# Nanobody mutations against a SnoaL-like domain-containing protein, step by step

The target is a SnoaL-like domain-containing protein from Actinomycetes: MTAPARTDAPLGTAGPARPASWQVQAEVQDFYARQMRLLDEGRAEEWAETFTEDGVFAQNVKPEPWRGRAEIAARMRVGLDRLAARPVTRRHWLGMLIVDEGEEPGTWRCRFYALVFEVPDGGDPRPHLSAPGEDLLVRGEDGRLRIRHRLVEHDGAV

The starting nanobody, numbered sequentially from its first residue: QVQLQESGGGLVQPGGSLRLSCTASESISSLYSMGWYRQISGKERELVARIIMGSGETDYSDSVKGRFTITRDNTKNTVYLQMNSLKRGDTAVYYCNADKPGVFGFYEIWGQGTQVTVSS

Predicted structure:
Amino acid sequence: MTAPARTDAPLGTAGPARPASWQVQAEVQDFYARQMRLLDEGRAEEWAETFTEDGVFAQNVKPEPWRGRAEIAARMRVGLDRLAARPVTRRHWLGMLIVDEGEEPGTWRCRFYALVFEVPDGGDPRPHLSAPGEDLLVRGEDGRLRIRHRLVEHDGAV
Amino acid sequence: QVQLQESGGGLVQPGGSLRLSCTASESISSLYSMGWYRQISGKERELVARIIMGSGETDYSDSVKGRFTITRDNTKNTVYLQMNSLKRGDTAVYYCNADKPGVFGFYEIWGQGTQVTVSS
């Protein structure tokens, strides 16, 4: 009862990115679709549950990252309440996904373009914002994907 | 990144008037809101006046209602705070503030502040 040894893997080198299996890629797409629906429906606390308890959400337009699920929820609640006061619907799309295996088992690195459409009351949908982003995704013991680290870099920011 | 430049602060006697200006480095029609906060020495920053760019709706703290008026000039990318009937309690550093929609939520942009001193 012997498994083949993997003696030829380069030690400590960053090899070429290894794409996730097609099943994981589909799972990540579904995860983002559900996550964006929570955000667009104003469900800040449920949206924050898609982060790990120690999750980090960094944006280049913020002076400090948000650290931990509780802070992420509280700060997003403020933002979503402001959006709800506007006569505009926002819809988030995360697309152009590049999902690669992470360095640890059960982790993945996903790069995406975020696209936000706005639909003014009585008006037509229009593109509003786009930004690249990158997530470190992990699978918990409960089998669910969660974000351990999200970075979003808004265009035109320093 | 949007930058905000305040001007118009200074020393004024009680009952006097000042007009503050805040000019943005990009079109203010792209912002969610602009406004003014103030920090009275020893206290936390508090809202003074705000205008929502999409609707034109304004919001004032109770302490300035009827005395202060916020307006905008989209062609100059500038928001103004007209401060009339000034009182000693209005002495503070006044900060221009803007909220810009981000991909996820909003983020705030602050000016450097301008001092208003009401003293006889």

Both the structures and the effects described here are computer predictions judged at the binding interface; nothing has been measured.

## Step 1: Y32E

The parent, meaning the best design so far, is the starting nanobody. Its Y32, in CDR1, uses its side chain to hydrogen-bond to the backbone of the target's R82 and also packs against the target's R86. The mutation Y32E replaces this aromatic ring with a shorter, negatively charged side chain.

The predicted effect is neutral, so the parent stays. E32 forms a salt bridge with R86 in the model. A likely reading is that the new charge pairing roughly offsets the lost tyrosine contacts.

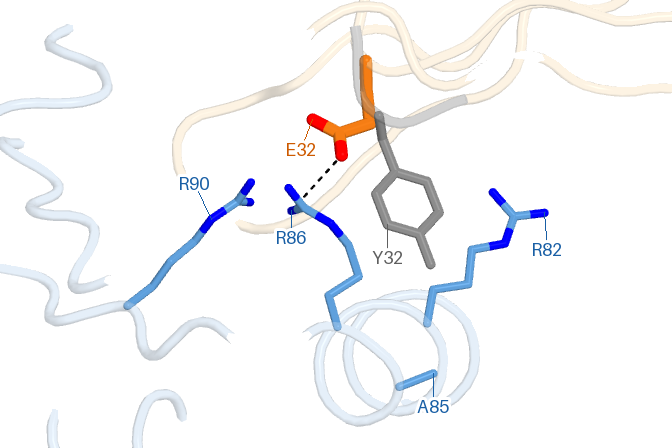
Y32E in close-up, with the old side chain in gray, the new one in orange and the target's R82, A85, R86 and R90 in blue. Throughout, dashed lines are the polar contacts of just the one model drawn; the description keeps to bonds found in a majority of the models.

## Step 2: V103W

V103 sits in CDR3. Its backbone hydrogen-bonds to the target's R90, H92 and H154, while its side chain packs on V116 and H154. V103W puts a much larger aromatic side chain here.

This mutation is strongly disfavored by the calculation, and the parent is kept. W103 has no reliable modelled position, so its contacts can't be read. Tryptophan's bulk is the probable problem at a site that holds a small valine.

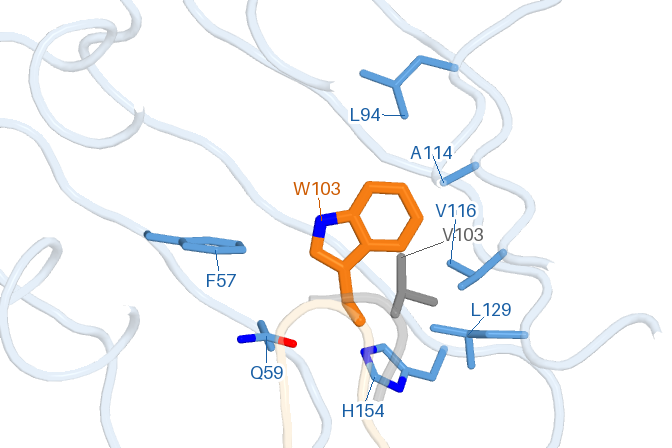
V103W in close-up, with the target's F57, Q59, L94, A114, V116, L129 and H154.

## Step 3: Y32P and F106W

Two mutations come together. Y32P removes the tyrosine that contacts the target's R82 and R86. F106W enlarges a CDR3 ring that packs on R82, at a residue whose backbone hydrogen-bonds to the target's K62.

The pair is computed to be neither favorable nor unfavorable, and the parent remains. P32 packs on the target's L83 and R86. W106 keeps the backbone bond to K62 and packs on W66, V78 and G79. New contacts may balance lost ones, but the two contributions can't be separated.

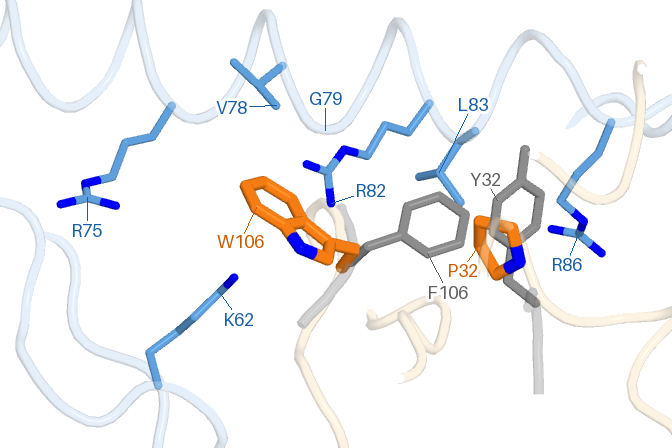
F106W and Y32P in close-up, with the target's K62, R75, V78, G79, R82, L83 and R86.

## Step 4: G102D and V103T

In the parent, the backbone of G102 hydrogen-bonds to the target's R90, beside the V103 contacts described in step 2. G102D adds a charged side chain where there was none, and V103T swaps a nonpolar side chain for a polar one of similar size.

The double mutant is a much poorer predicted binder, so it is dropped. Neither new residue is placed reliably, and the contacts can't say which mutation does the harm. Threonine's polarity may suit the nonpolar surroundings of position 103 poorly.

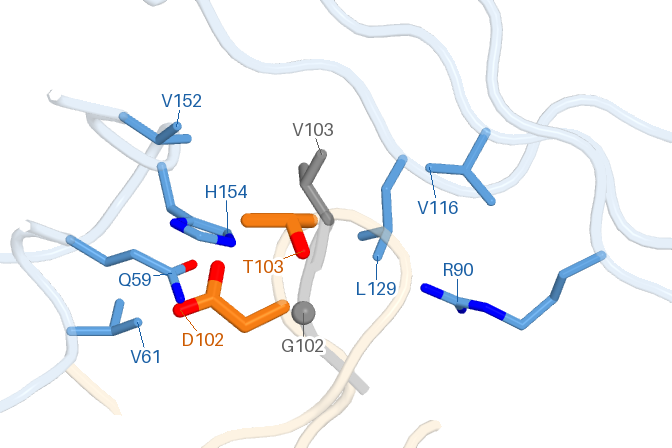
V103T and G102D laid onto the earlier design's pose, with the target's Q59, V61, R90, V116, L129, V152 and H154.

## Step 5: E108Q

E108, near the end of CDR3, forms a salt bridge with the target's R82. E108Q keeps nearly the same size but removes the negative charge.

The calculation sees no real difference, and the parent stands. Q108 makes no steady contact with the target. The binder's D99 also pairs with R82, which may be why losing this second acid costs so little.

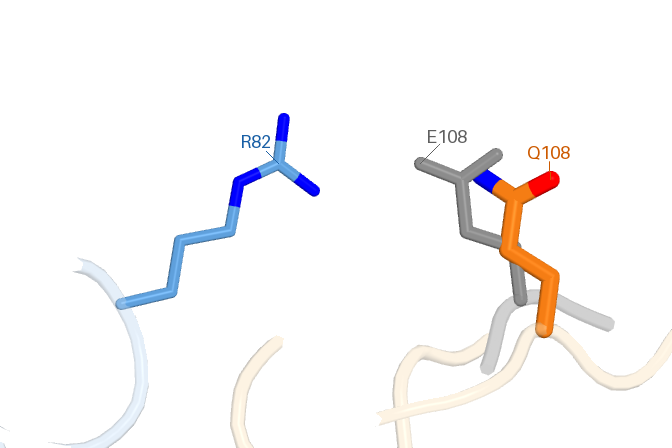
E108Q in close-up, with the target's R82.

## Step 6: D99N

D99, at the other end of CDR3, makes its own salt bridge with the target's R82. D99N is another near-equal swap in size that removes a negative charge.

Here the predicted effect is negative, and the parent is retained. N99 can't be placed with confidence. The probable cost is the lost charge opposite an arginine, which suggests that D99 matters more than E108 in this pairing.

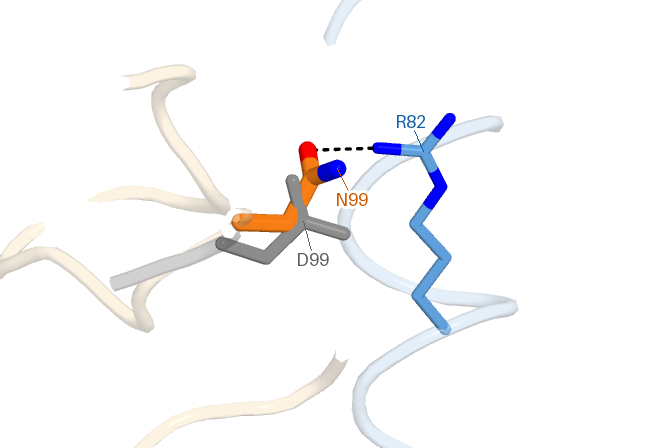
D99N in close-up, with the target's R82.

## Step 7: P101E

P101, in CDR3, packs on the target's H128. P101E exchanges a compact, nonpolar residue for a longer, negatively charged one.

The mutant is a better predicted binder and becomes the parent. E101 forms a salt bridge with the target's R90, hydrogen-bonds to H128 and packs on L129. V103 gains packing on A114, S130 and A131, although some backbone hydrogen bonds from G102 and V103 disappear. The new charge pairing with R90 is the likeliest source of the gain.

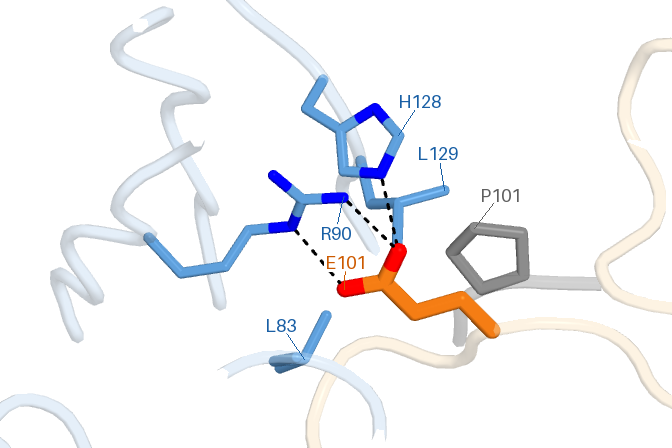
P101E in close-up, with the target's L83, R90, H128 and L129.

## Step 8: D99I

D99 still holds its salt bridge with the target's R82 in the new parent. D99I puts an uncharged, greasy side chain in its place.

This change is computed to be unfavorable, so E101 is carried forward with D99 intact. I99 makes only slight contact with R82. V103 picks up contacts with the target's H154, but they don't make up the difference. As with D99N, the missing negative charge is the probable reason.

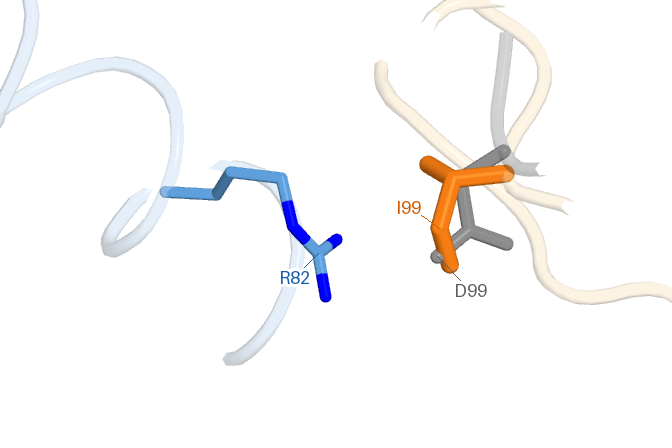
D99I in close-up, with the target's R82.

## Step 9: Y32I

Y32 now packs on the target's R82 and R86. Y32I replaces the ring with a smaller, nonpolar side chain.

The predicted effect is about nil, and the parent doesn't change. I32 packs on R82 and L83, and the backbone of the neighboring L31 gains a hydrogen bond to R86. Meanwhile, F106 loses its packing on R82 and L83. These shifts plausibly cancel out.

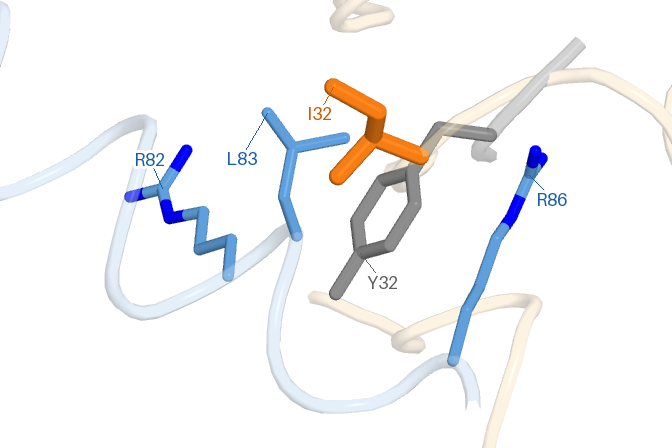
Y32I in close-up, with the target's R82, L83 and R86.

## Step 10: E101G and Y107F

E101 contributes the contacts with R90, H128 and L129 gained in step 7, while Y107 packs on the target's V61 and H154. E101G deletes the whole acidic side chain, and Y107F removes only the tyrosine's hydroxyl.

The combination is heavily disfavored by the calculation, and the parent survives. Neither residue has a dependable modelled position. Losing the acid near R90 is a plausible cause, but Y107F changes at the same time, so the blame stays shared.

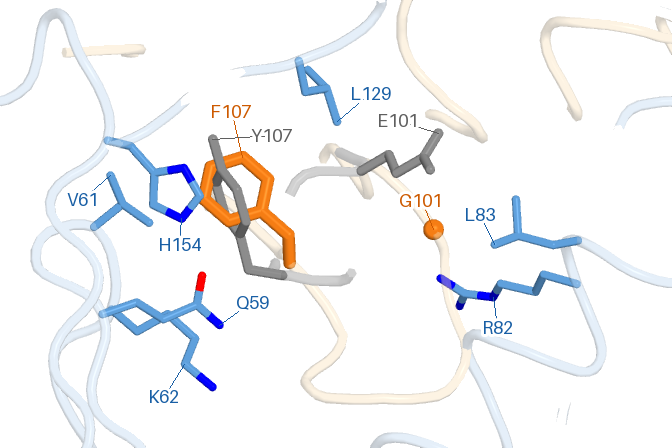
Y107F and E101G laid onto the earlier design's pose, with the target's Q59, V61, K62, R82, L83, L129 and H154.

## Step 11: Y32R and G102R

Y32 packs on the target's R82 and R86, and G102 lightly touches L129 and H154. Y32R and G102R each introduce a long, positively charged side chain.

The result is a far poorer predicted binder, and the parent holds. Neither arginine is placed reliably. Repulsion from the target's own arginines is a reasonable suspicion for Y32R, while bulk may hurt at G102. The two effects aren't separated.

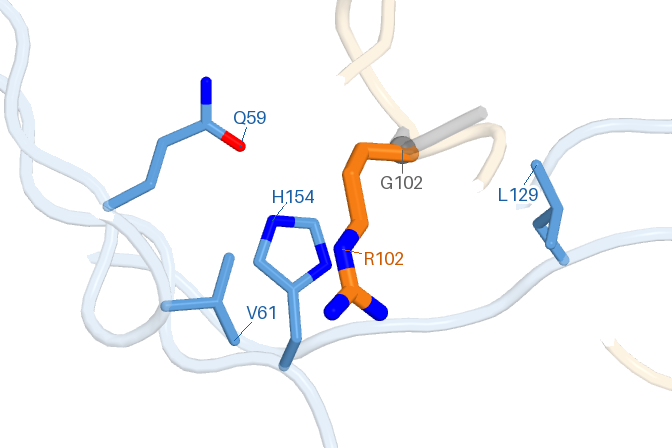
G102R in close-up, with the target's Q59, V61, L129 and H154.

## Step 12: F106L

F106 packs on the target's G79, R82 and L83. F106L trades the aromatic ring for a smaller, branched nonpolar side chain.

The predicted effect is positive, and L106 joins E101 in the parent. L106 packs on the same three residues. Elsewhere, the binder's Y37 gains a hydrogen bond to R82, while F104 loses packing on H92. The contacts don't clearly explain the improvement; leucine's smaller size may simply fit better.

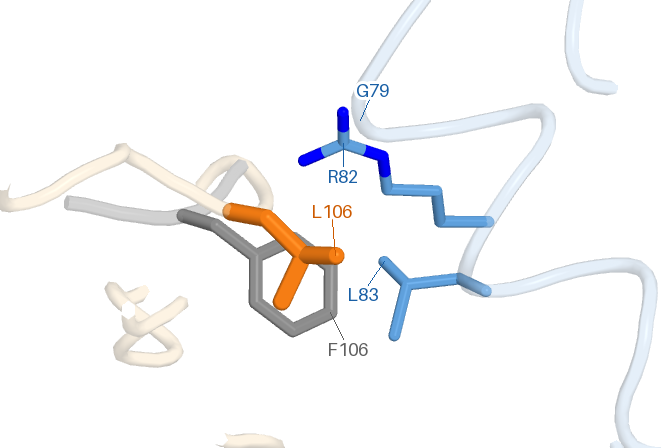
F106L in close-up, with the target's G79, R82 and L83.

## Step 13: G105A

G105, between F104 and L106, only grazes the target's L83. G105A adds a single methyl group.

The mutant is a poorer predicted binder, so glycine stays. A105 actually packs on the target's W66 and M76, and V103 gains packing on H154. Those added contacts don't explain the loss. Even a small side chain may be too much here.

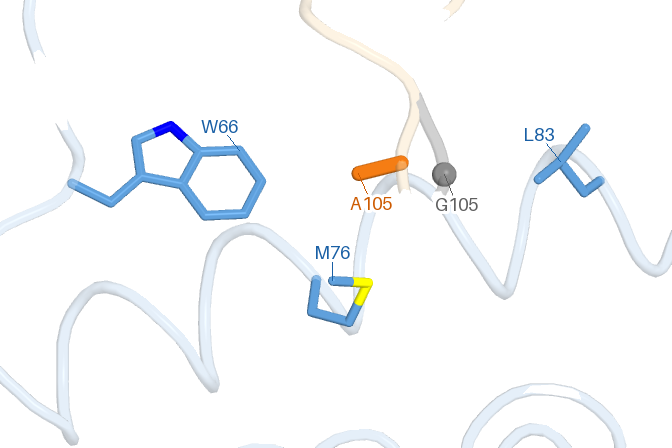
G105A in close-up, with the target's W66, M76 and L83.

## Step 14: D99N and L106R

D99 pairs with the target's R82, and L106 packs on G79, R82 and L83. D99N removes a negative charge, and L106R adds a positive one.

Together they are computed to be highly unfavorable, and the parent is unchanged. Neither residue has a trustworthy position. D99N was already unfavorable alone in an earlier parent; L106R may add repulsion toward R82, though its share is unknown.

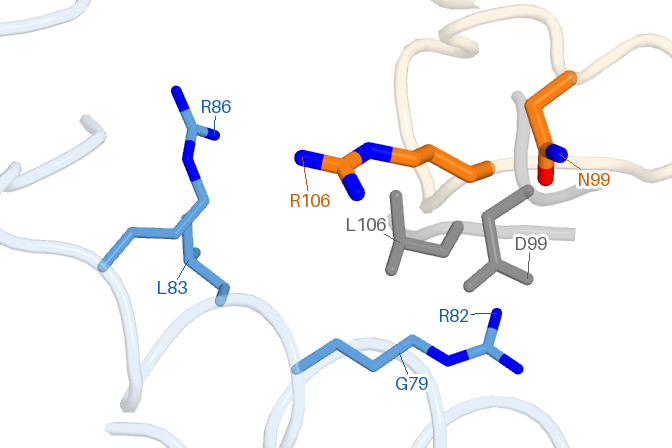
L106R and D99N in close-up, with the target's G79, R82, L83 and R86.

## Step 15: Y32L and F104L

Y32 packs on the target's L83 and R86. F104 is deeply engaged, packing on M36, L39, W47, F57, L94, F112, R150 and V152. Both become leucine.

The calculation rates the pair level with the parent, which is kept. L104 loses L39, W47 and F57 but gains A114. L32 packs on R82 and L83, and the backbones of S29 and L31 gain hydrogen bonds to R86. These gains may compensate for the smaller side chain at 104.

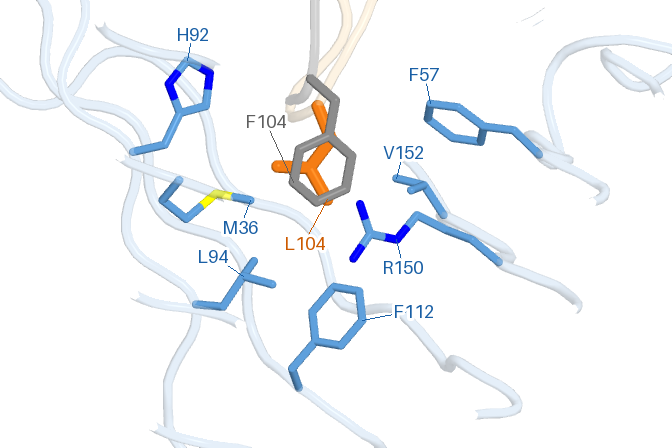
F104L in close-up, with the target's M36, F57, H92, L94, F112, R150 and V152.

## Step 16: Y32F and I52D

Y32 again packs on the target's L83 and R86, while I52, in CDR2, has no steady target contact. Y32F removes a hydroxyl but keeps the ring. I52D turns a nonpolar side chain into an acidic one.

This double mutant is favored by the calculation and becomes the parent. F32 packs on R82, L83 and R86, with a backbone hydrogen bond to R86. D52 forms a salt bridge with R86. That new charge pairing is a likely contributor, but the two mutations are never tested apart.

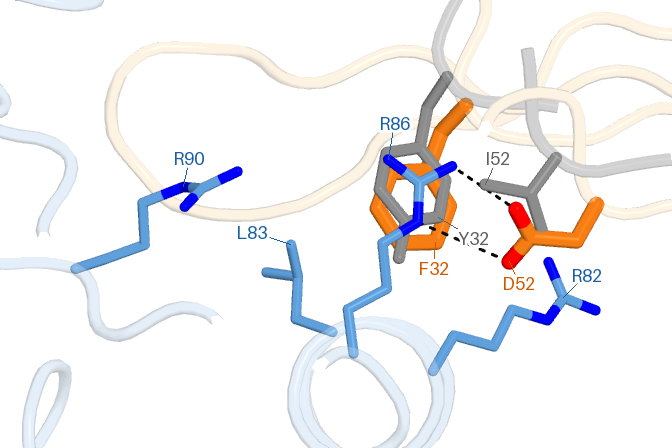
Y32F and I52D in close-up, with the target's R82, L83, R86 and R90.

## Step 17: L106P

L106 packs on the target's G79, R82 and L83. L106P substitutes a compact, rigid residue.

The predicted effect is negative, and leucine is retained. P106 keeps G79 and L83 but loses R82. E101 also loses its packing on R90 and L129, and V103 loses H154. Proline's rigidity may disturb the loop.

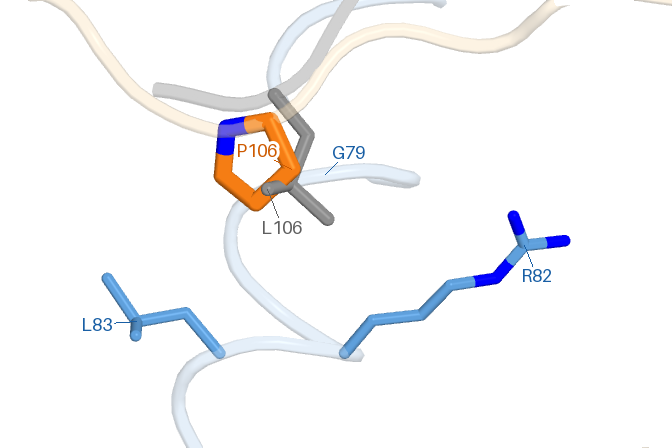
L106P in close-up, with the target's G79, R82 and L83.

## Step 18: R50K and F104L

R50, in CDR2, packs on the target's R82 despite their like charges. F104 fills the same broad nonpolar site as in step 15. R50K keeps the positive charge, and F104L shrinks the ring.

The pair is a much poorer predicted binder, and the parent stays. K50 remains near R82 but no longer packs on it. L104 keeps only M36, F57 and R150. Lost packing is the probable reason, with the two shares unresolved.

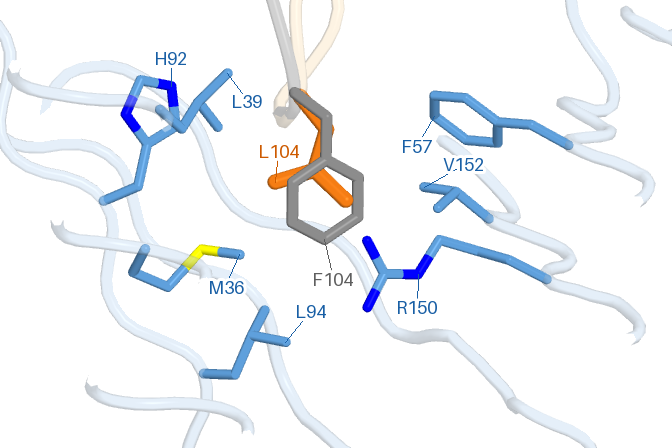
F104L in close-up, with the target's M36, L39, F57, H92, L94, R150 and V152.

## The final design

The best design carries Y32F, I52D, P101E and F106L, and is a far better predicted binder than the starting nanobody: QVQLQESGGGLVQPGGSLRLSCTASESISSLFSMGWYRQISGKERELVARIDMGSGETDYSDSVKGRFTITRDNTKNTVYLQMNSLKRGDTAVYYCNADKEGVFGLYEIWGQGTQVTVSS

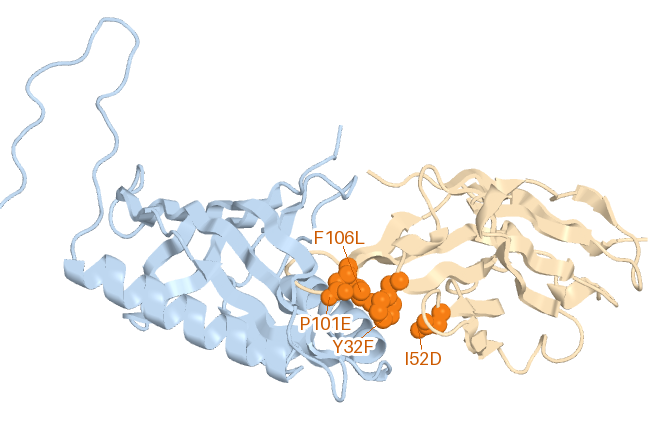
The whole final complex, with the target in pale blue, the binder in pale orange and the side chains that differ from the start as orange spheres.

## What this target wants from a binder

The predictions favor negative charge facing the target's arginines. Position 99 wants aspartate for R82, since both asparagine and isoleucine are unfavorable there. Glutamate at 101 suits R90 and H128, and aspartate at 52 probably helps through R86, though it was only tried with Y32F. Not every acid counts equally: E108 can become glutamine at little predicted cost.

The nonpolar part of the site wants well-sized side chains. Valine suits 103, where tryptophan is far too large. Phenylalanine at 104 makes the broadest contacts; leucine there is neutral in one pair and strongly unfavorable in another. At 106, leucine beats phenylalanine and proline. Glycine is preferred at 105, and probably at 102, where larger residues appeared only in losing pairs.

Position 32 is forgiving: glutamate and isoleucine are neutral alone, as are proline and leucine in pairs. The changes to avoid are losing D99, overfilling 103 and, more tentatively, adding positive charge near the target's arginines.